Client: The target is an NTF2 domain-containing protein from an unclassified Rivularia. What chemical problem does this site pose for a nanobody?

Consultant: Aromatic and aliphatic side chains lie beside charged groups and exposed backbone. A binder has to cover the greasy parts without stranding polar atoms away from water. Every structure and binding effect here is a prediction, not a measurement.

Client: The target sequence is MSTVQFKESILTEVINEPTIQQYFKSLNAGDYDKTASLFAENGVMNPPFESGITGRNAILSYLNKEAVDIKAYPETEAQSKVLEANQSQILVMGRVETPWFAINASWQFVLNENLQISDVKIKLLASMQELFSLKP

The starting nanobody, numbered sequentially rather than by an antibody scheme, is QVQLVESGGALVQPGGSLRLSCAASGFISRSSLMRWYRQAPGKEREWVAGMIKSEGITSYEDSVKGRFTISRDDARNTVYLQMNSLKPEDTAVYYCNVFKWREYWGQGTQVTVSS

The two are predicted to dock like this:
């Protein structure tokens, strides 16, 4: 059993939505062209501590600049609510690792009717004291 | 993408006040995590204050609480640290920091509190 198959099996056990599975797989592989392509044309990525980034090209540029060496490990998926206009809201909880820190995180995805990411909000889950005092 | 330059450090007498500035050369979102650190001679760098403007949240290390105030001027892309009732123990190089997926640091500004 190869490491790639093992990782995909674990991801499939955690995440039911294929678009979201591909988001984490491509992000962790450094395939940011694929990651950005999963968004709607006018989709918005909201990284922690950043303004929202609108559009595939801007998202791709951001990922190439800021997301290098970040690994995201989903641990649970919770179905929230179907929003208006046939959109789905899906909350993922998990962990983020960088060369400098590891921390719990949440991803709140909104998928449009074509199952593209129209919005994702990414939050680091720590007390404010922990966030303010994170060591370099 | 973000460069930070601190200024305003000086020699002051105990009980005095200083205002440090941290000018940024890149866009800093109102949701960015802005922090001040300090490093006294022979000691490790320690956190002093932090803020997230979009959340209306500030936080301070216990020894400076009530004496120091972190603030931000979005129009000038500048973060401030107002330091009042300064003590010799506040003598250090003060560093500004922007936290994103990685950290961006300034080069520091020296504050010396001595009679």
């Amino acid at each position: 059993m190869s490491t790639v198959q093992f990782k995909e099996s674990i991801l499939t056990e955690v995440i039911n939505e294929p678009t979201i599975q591909q988001y984490f797989k491509s992000l962790n592989a450094g395939d940011y062209d694929k990651t950005a392509s999963l968004f709607a044309e006018n989709g918005v990525m909201n990284p922690p501590f950043e303004s929202g980034i609108t559009g595939r090209n801007a998202i791709l540029s951001y990922l190439n600049k800021e997301a290098v060496d970040i690994k995201a490990y989903p641990e649970t998926e919770a179905q929230s609510k179907v929003l208006e206009a046939n959109q789905s809201q899906i909350l993922v909880m998990g962990r983020v690792e960088t060369p400098w820190f590891a921390i719990n995180a949440s991803w709140q995805f909104v998928l449009n009717e074509n199952l593209q990411i129209s919005d994702v909000k990414i939050k680091l889950l720590a007390s404010m004291q922990e966030l303010f005092s994170l060591k370099p | 993408q973000v460069q930070l330059v601190e200024s305003g450090g000086a020699l002051v007498q105990p009980g005095g006040s200083l205002r440090l500035s941290c000018a940024a050369s890149g866009f800093i979102s109102r949701s960015s995590l802005m922090r001040w650190y300090r490093q006294a001679p022979g000691k490790e760098r320690e956190w002093v204050a932090g803020m997230i403007k979009s959340e209306g949240i500030t936080s301070y290390e216990d020894s400076v609480k009530g004496r120091f105030t972190i603030s931000r001027d979005d129009a000038r892309n500048t973060v401030y640290l107002q330091m009042n009732s300064l003590k010799p123990e506040d003598t250090a190089v003060y560093y500004c920091n922007v936290f994103k997926w990685r950290e961006y640091w300034g080069q520091g500004t020296q504050v010396t509190v001595s009679s």

How does the trial with R35F+F99W fare?

Consultant: Predicted binding is weaker than for the starting design. In CDR1, R35 hydrogen-bonds to the backbone of target L131, F132 and L134, which phenylalanine's ring cannot do. In CDR3, F99 lies against target F49, F101 and L134, where tryptophan may be too bulky. No reliable pose emerges, so these reasons are inferences.

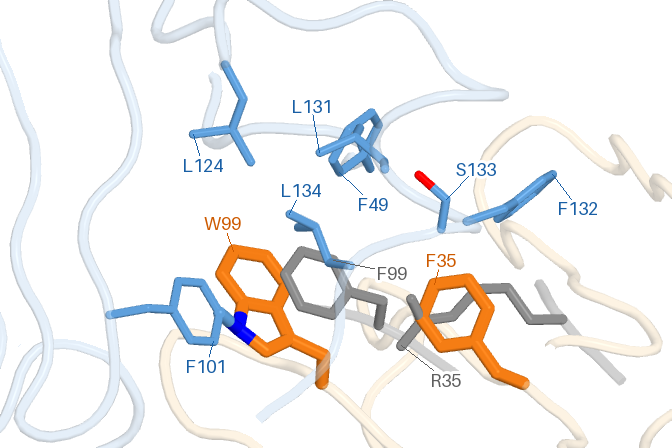
R35F+F99W near target F49, F101 and F132, with old side chains gray, new ones orange and target residues blue. Throughout, dashed lines are the polar contacts of just the one model drawn; the text counts only contacts that most of the models share.

Client: What about S32A, in CDR1?

Consultant: It is a poorer predicted binder. Alanine lacks the hydroxyl that bonds to the backbone of target F49, a plausible cost, though the variant's placement is uncertain.

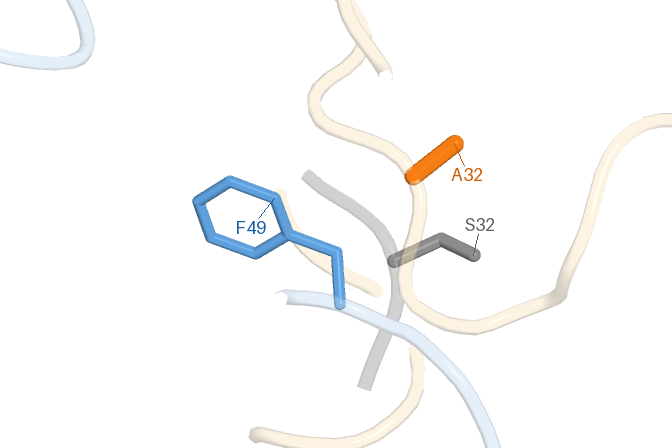
S32A beside target F49.

Client: And K100H+E103D, in CDR3?

Consultant: The pair underperforms in silico. Binder K100 forms a salt bridge with target E50, and E103 rests on target P136. Both replacements are shorter and might not reach, but there is no dependable pose to check.

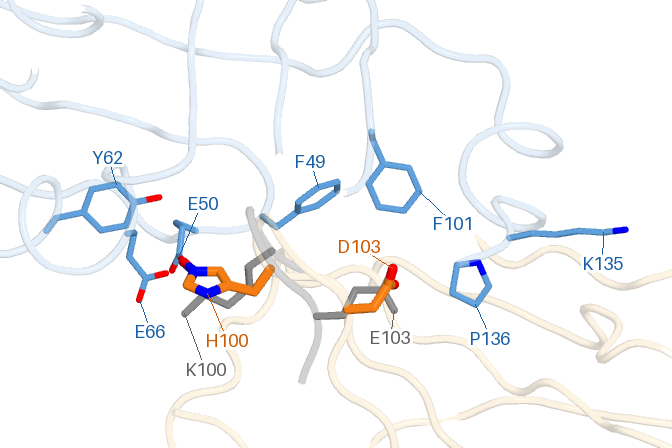
K100H+E103D near target E50 and P136.

Client: What does W101Y do in the same loop?

Consultant: It is computed to be unfavorable. Binder W101 nestles among target P48, Y62, I70, V96 and L124 and hydrogen-bonds to Y62. Tyrosine yields no clear pose; its smaller ring probably fills that pocket less well.

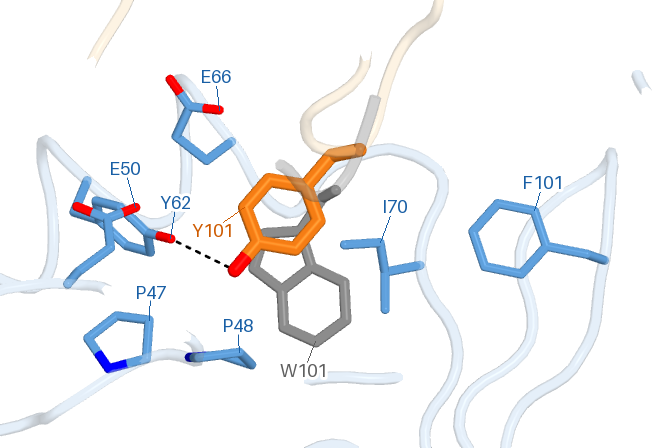
W101Y near target P48, Y62 and I70.

Client: How about S32T+I52E+F99Y?

Consultant: Predicted binding weakens, and the pose is unresolved. Threonine adds a branch beside serine's backbone bond, glutamate puts charge where CDR2's I52 meets target F49 and F132, and tyrosine brings a hydroxyl into F99's greasy surroundings. Any could be responsible.

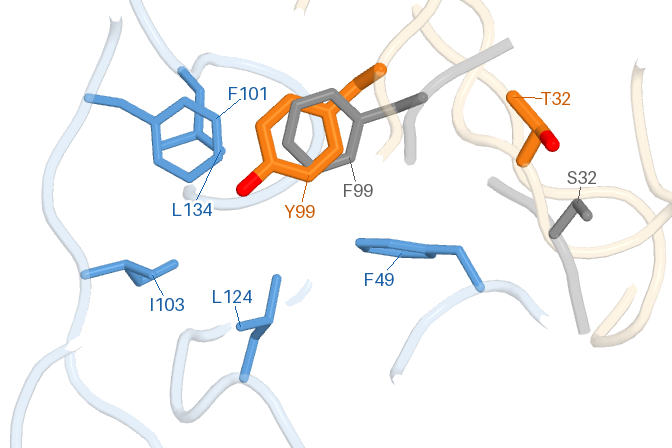
S32T and F99Y near target F49, F101 and L134.

Client: And S29V+L33I+I57L?

Consultant: This is a poorer predicted binder, with no trustworthy placement. Valine cannot keep S29's hydrogen bonds to target S51. The other edits shift the branching of side chains that touch target F132, possibly spoiling their fit.

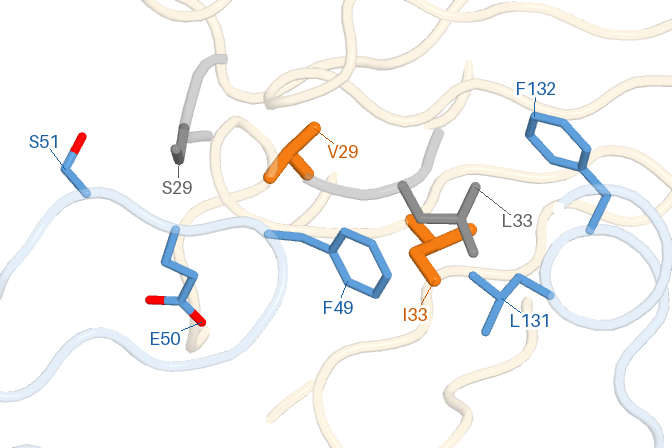
S29V and L33I near target F49, S51 and F132.

Client: What happens with S31V+G50S?

Consultant: It underperforms in silico, so the start remains the best design so far. Binder S31 touches target F49, and G50, in CDR2, grazes target F132. Both edits add bulk, but without a credible pose the contacts do not explain the result.

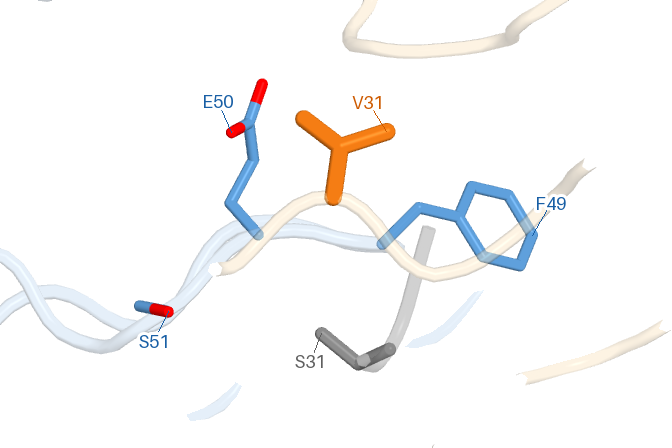
S31V, laid onto the earlier design's pose, near target F49, E50 and S51.

Client: What about E103M?

Consultant: Predicted binding is much stronger, making this the best design so far. Glutamate lies against target P136, whereas methionine settles on target W100 and F101, and binder W101 also gains contact with F101. A flexible, nonpolar side chain seems to suit these rings better than a charge, even though binder S32 and R35 each lose a hydrogen bond to the target backbone.

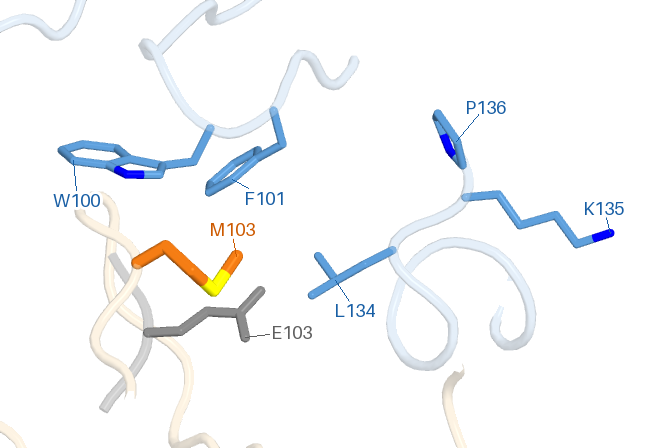
E103M near target W100, F101 and P136.

Client: With M103 in place, how does I52V+S59H+W101Y do?

Consultant: It is a far poorer predicted binder, with no settled pose. Valine shortens a side chain touching target F49, M128 and F132, while histidine enlarges CDR2's S59 beside F132. W101Y, already unfavorable alone, is the likeliest suspect.

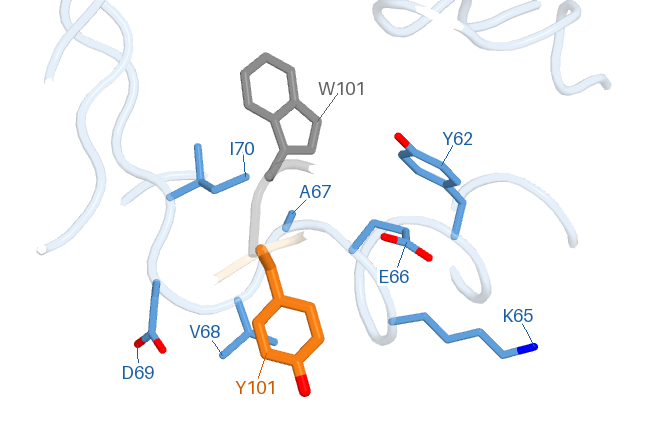
W101Y near target Y62, E66 and I70.

Client: And R35W+I52M+W101Y?

Consultant: This is computed to be strongly unfavorable and cannot be placed reliably. It swaps R35's bond to the target L131 backbone for a bulky ring, removes I52's branching beside target F49 and F132, and shrinks the pocket-filling tryptophan. Their effects cannot be separated.

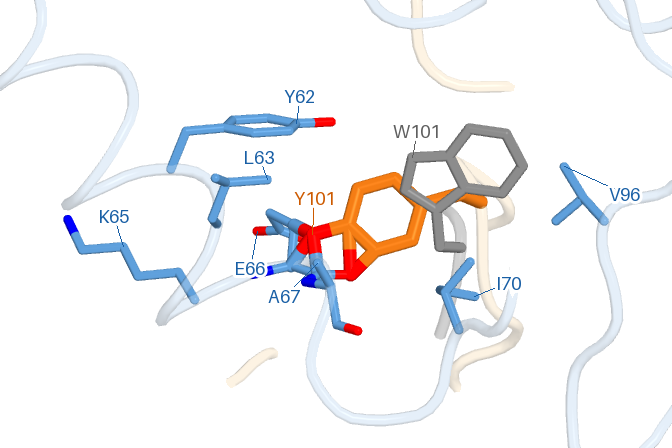
W101Y near target Y62, I70 and V96.

Client: What about just S59H+W101Y?

Consultant: Predicted binding is much weaker, again without a clear pose. Keeping I52 is no rescue, which leaves the histidine beside target F132 or, more plausibly, the loss of tryptophan's broad pocket contacts.

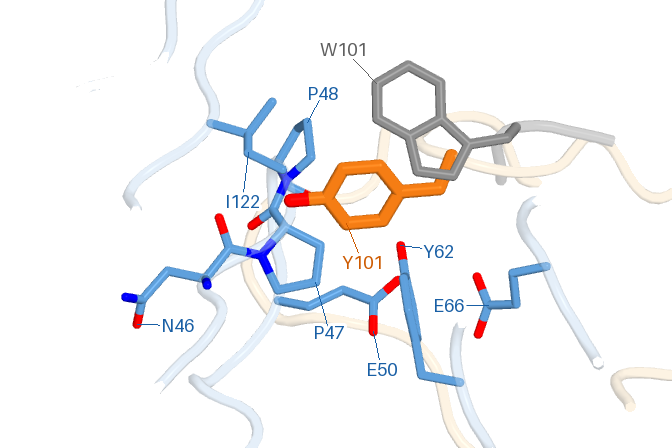
W101Y, laid onto the earlier design's pose, near target P48, Y62 and E66.

Client: How does R35S fare alone?

Consultant: It underperforms badly in silico. Arginine lies against target F132 and bonds to the L131 backbone; serine only brushes F132. Binder I52 and I57 also lose that ring, suggesting that position 35 needs enough bulk to support the surrounding packing.

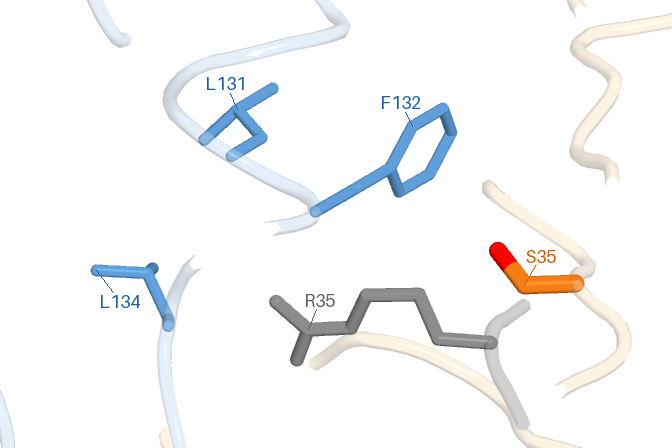
R35S near target L131, F132 and L134.

Client: And S31D+L33M+S59H?

Consultant: This is a better predicted binder and becomes the best design so far. Methionine adds target L131 to leucine's contacts with F49 and F132, and histidine adds target M128 to serine's contact with F132. Fuller coverage of that hydrophobic helix may help, though no edit is isolated. Aspartate moves closer to target E50, a like-charge pairing that offers no obvious explanation.

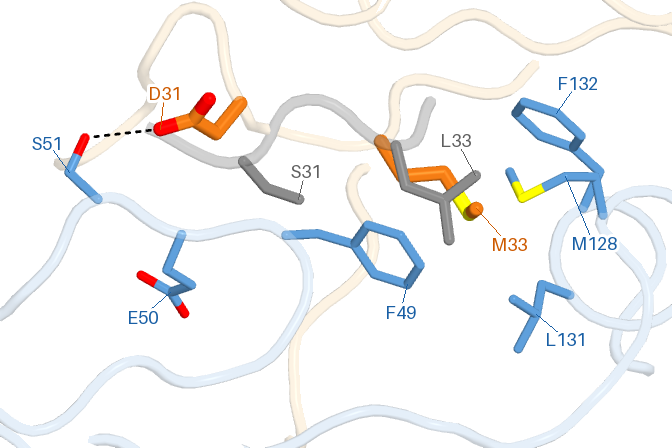
S31D and L33M near target F49, E50, L131 and F132.

Client: Building on that, what does R35L+K100G do?

Consultant: It outperforms the best design so far in silico and takes its place. Leucine gives up arginine's backbone bonds but keeps contact with target F132, apparently supplying bulk that serine lacks. Glycine forfeits the salt bridge to target E50, yet the backbones of binder G100 and W101 now hydrogen-bond to target W100, and binder F99 packs against it. Glycine's flexibility may let the loop settle there, but the credit belongs to the pair.

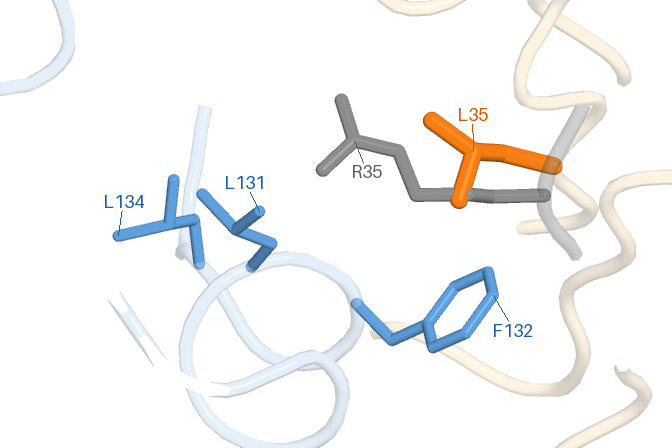
R35L near target L131, F132 and L134.

Client: What about G50N?

Consultant: Predicted binding is much weaker. Asparagine presses on target F132, which glycine only skims, while binder M33 loses target L131 and framework residues Y37 and W47 lose target P136 and S133, respectively. Despite some new contacts, a polar side chain here seems to disturb its neighbors' fit.

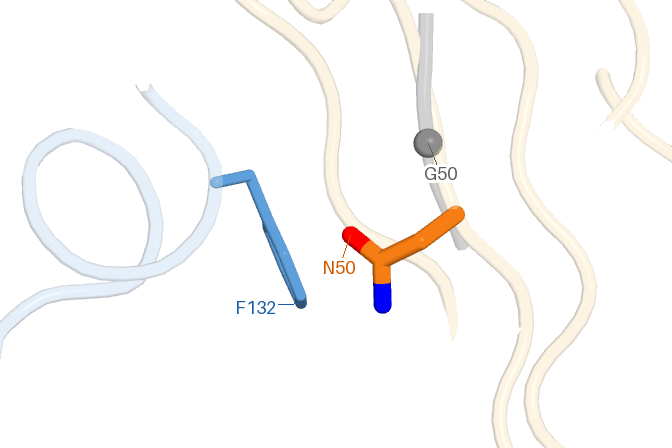
G50N beside target F132.

Client: And F27V+R102Y+M103F?

Consultant: It is computed to be markedly unfavorable. Valine loses CDR1's faint touch on target S51. Tyrosine stays against target E66 without arginine's complementary charge, and bonds to the target backbone at V68 instead of K65. Phenylalanine keeps target P136 but loses W100, as do binder residues 99 to 101. That broad retreat from target W100 may be the main cost.

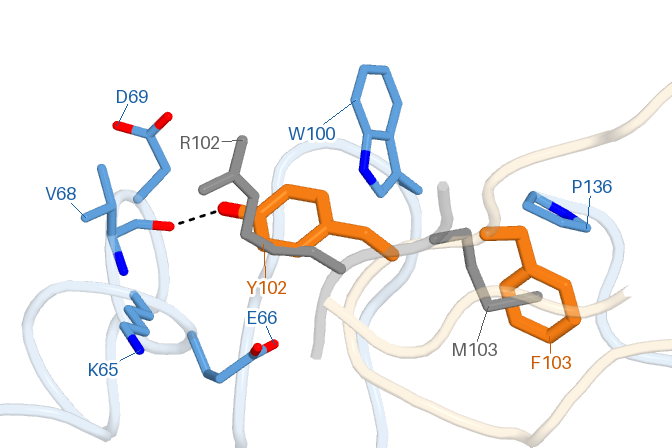
R102Y+M103F near target K65, E66, V68, W100 and P136.

Client: How does M33F+W101V do?

Consultant: It is a much poorer predicted binder, with no convincing pose. Valine can neither span tryptophan's pocket nor hydrogen-bond to target Y62, and a rigid ring at 33 may crowd target F49 and F132, where methionine can bend.

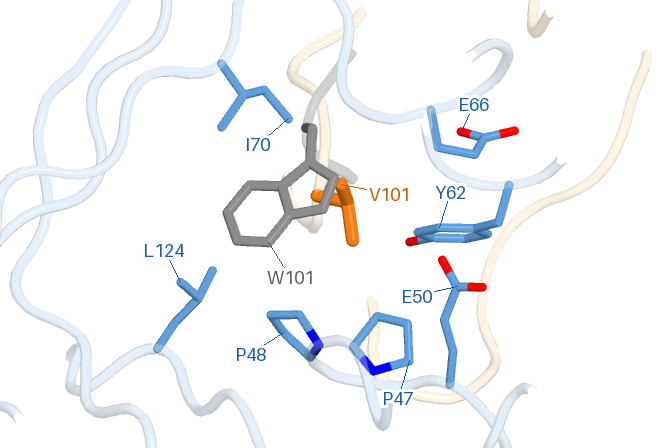
W101V near target P48, Y62, I70 and L124.

Client: Which design comes out best overall?

Consultant: The one carrying S31D+L33M+R35L+S59H+K100G+E103M. Its predicted binding is far stronger than the start's, and its interface is modelled with confidence.

Its sequence is QVQLVESGGALVQPGGSLRLSCAASGFISRDSMMLWYRQAPGKEREWVAGMIKSEGITHYEDSVKGRFTISRDDARNTVYLQMNSLKPEDTAVYYCNVFGWRMYWGQGTQVTVSS

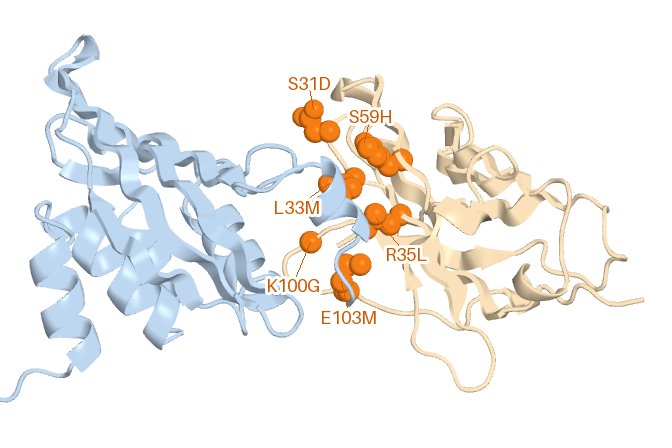
The final complex, with the target pale blue, the binder pale orange and side chains that differ from the start as orange spheres.

Client: So what does this target want from a binder?

Consultant: The predictions favor tryptophan at binder 101, filling the pocket around target P48, Y62, I70, V96 and L124. Beside it, they favor F99 against target F49 and F101, flexible nonpolar M103 against target W100, and a backbone that bonds to W100, as seen with G100. Binder R102 and Y104 provide polar partners for target E66.

Around target F132, they favor medium-sized hydrophobic side chains at binder 33, 35, 52 and 57, flanked by W47 and H59, with glycine at 50. The support for M33, L35, H59, G100 and D31 comes only from combined edits.

They disfavor a smaller residue at 101, serine at 35, asparagine at 50 and, in the starting design, alanine at 32. Aromatic replacements at 33, 35, 99, 102 and 103 also fare poorly in silico, though only in combinations.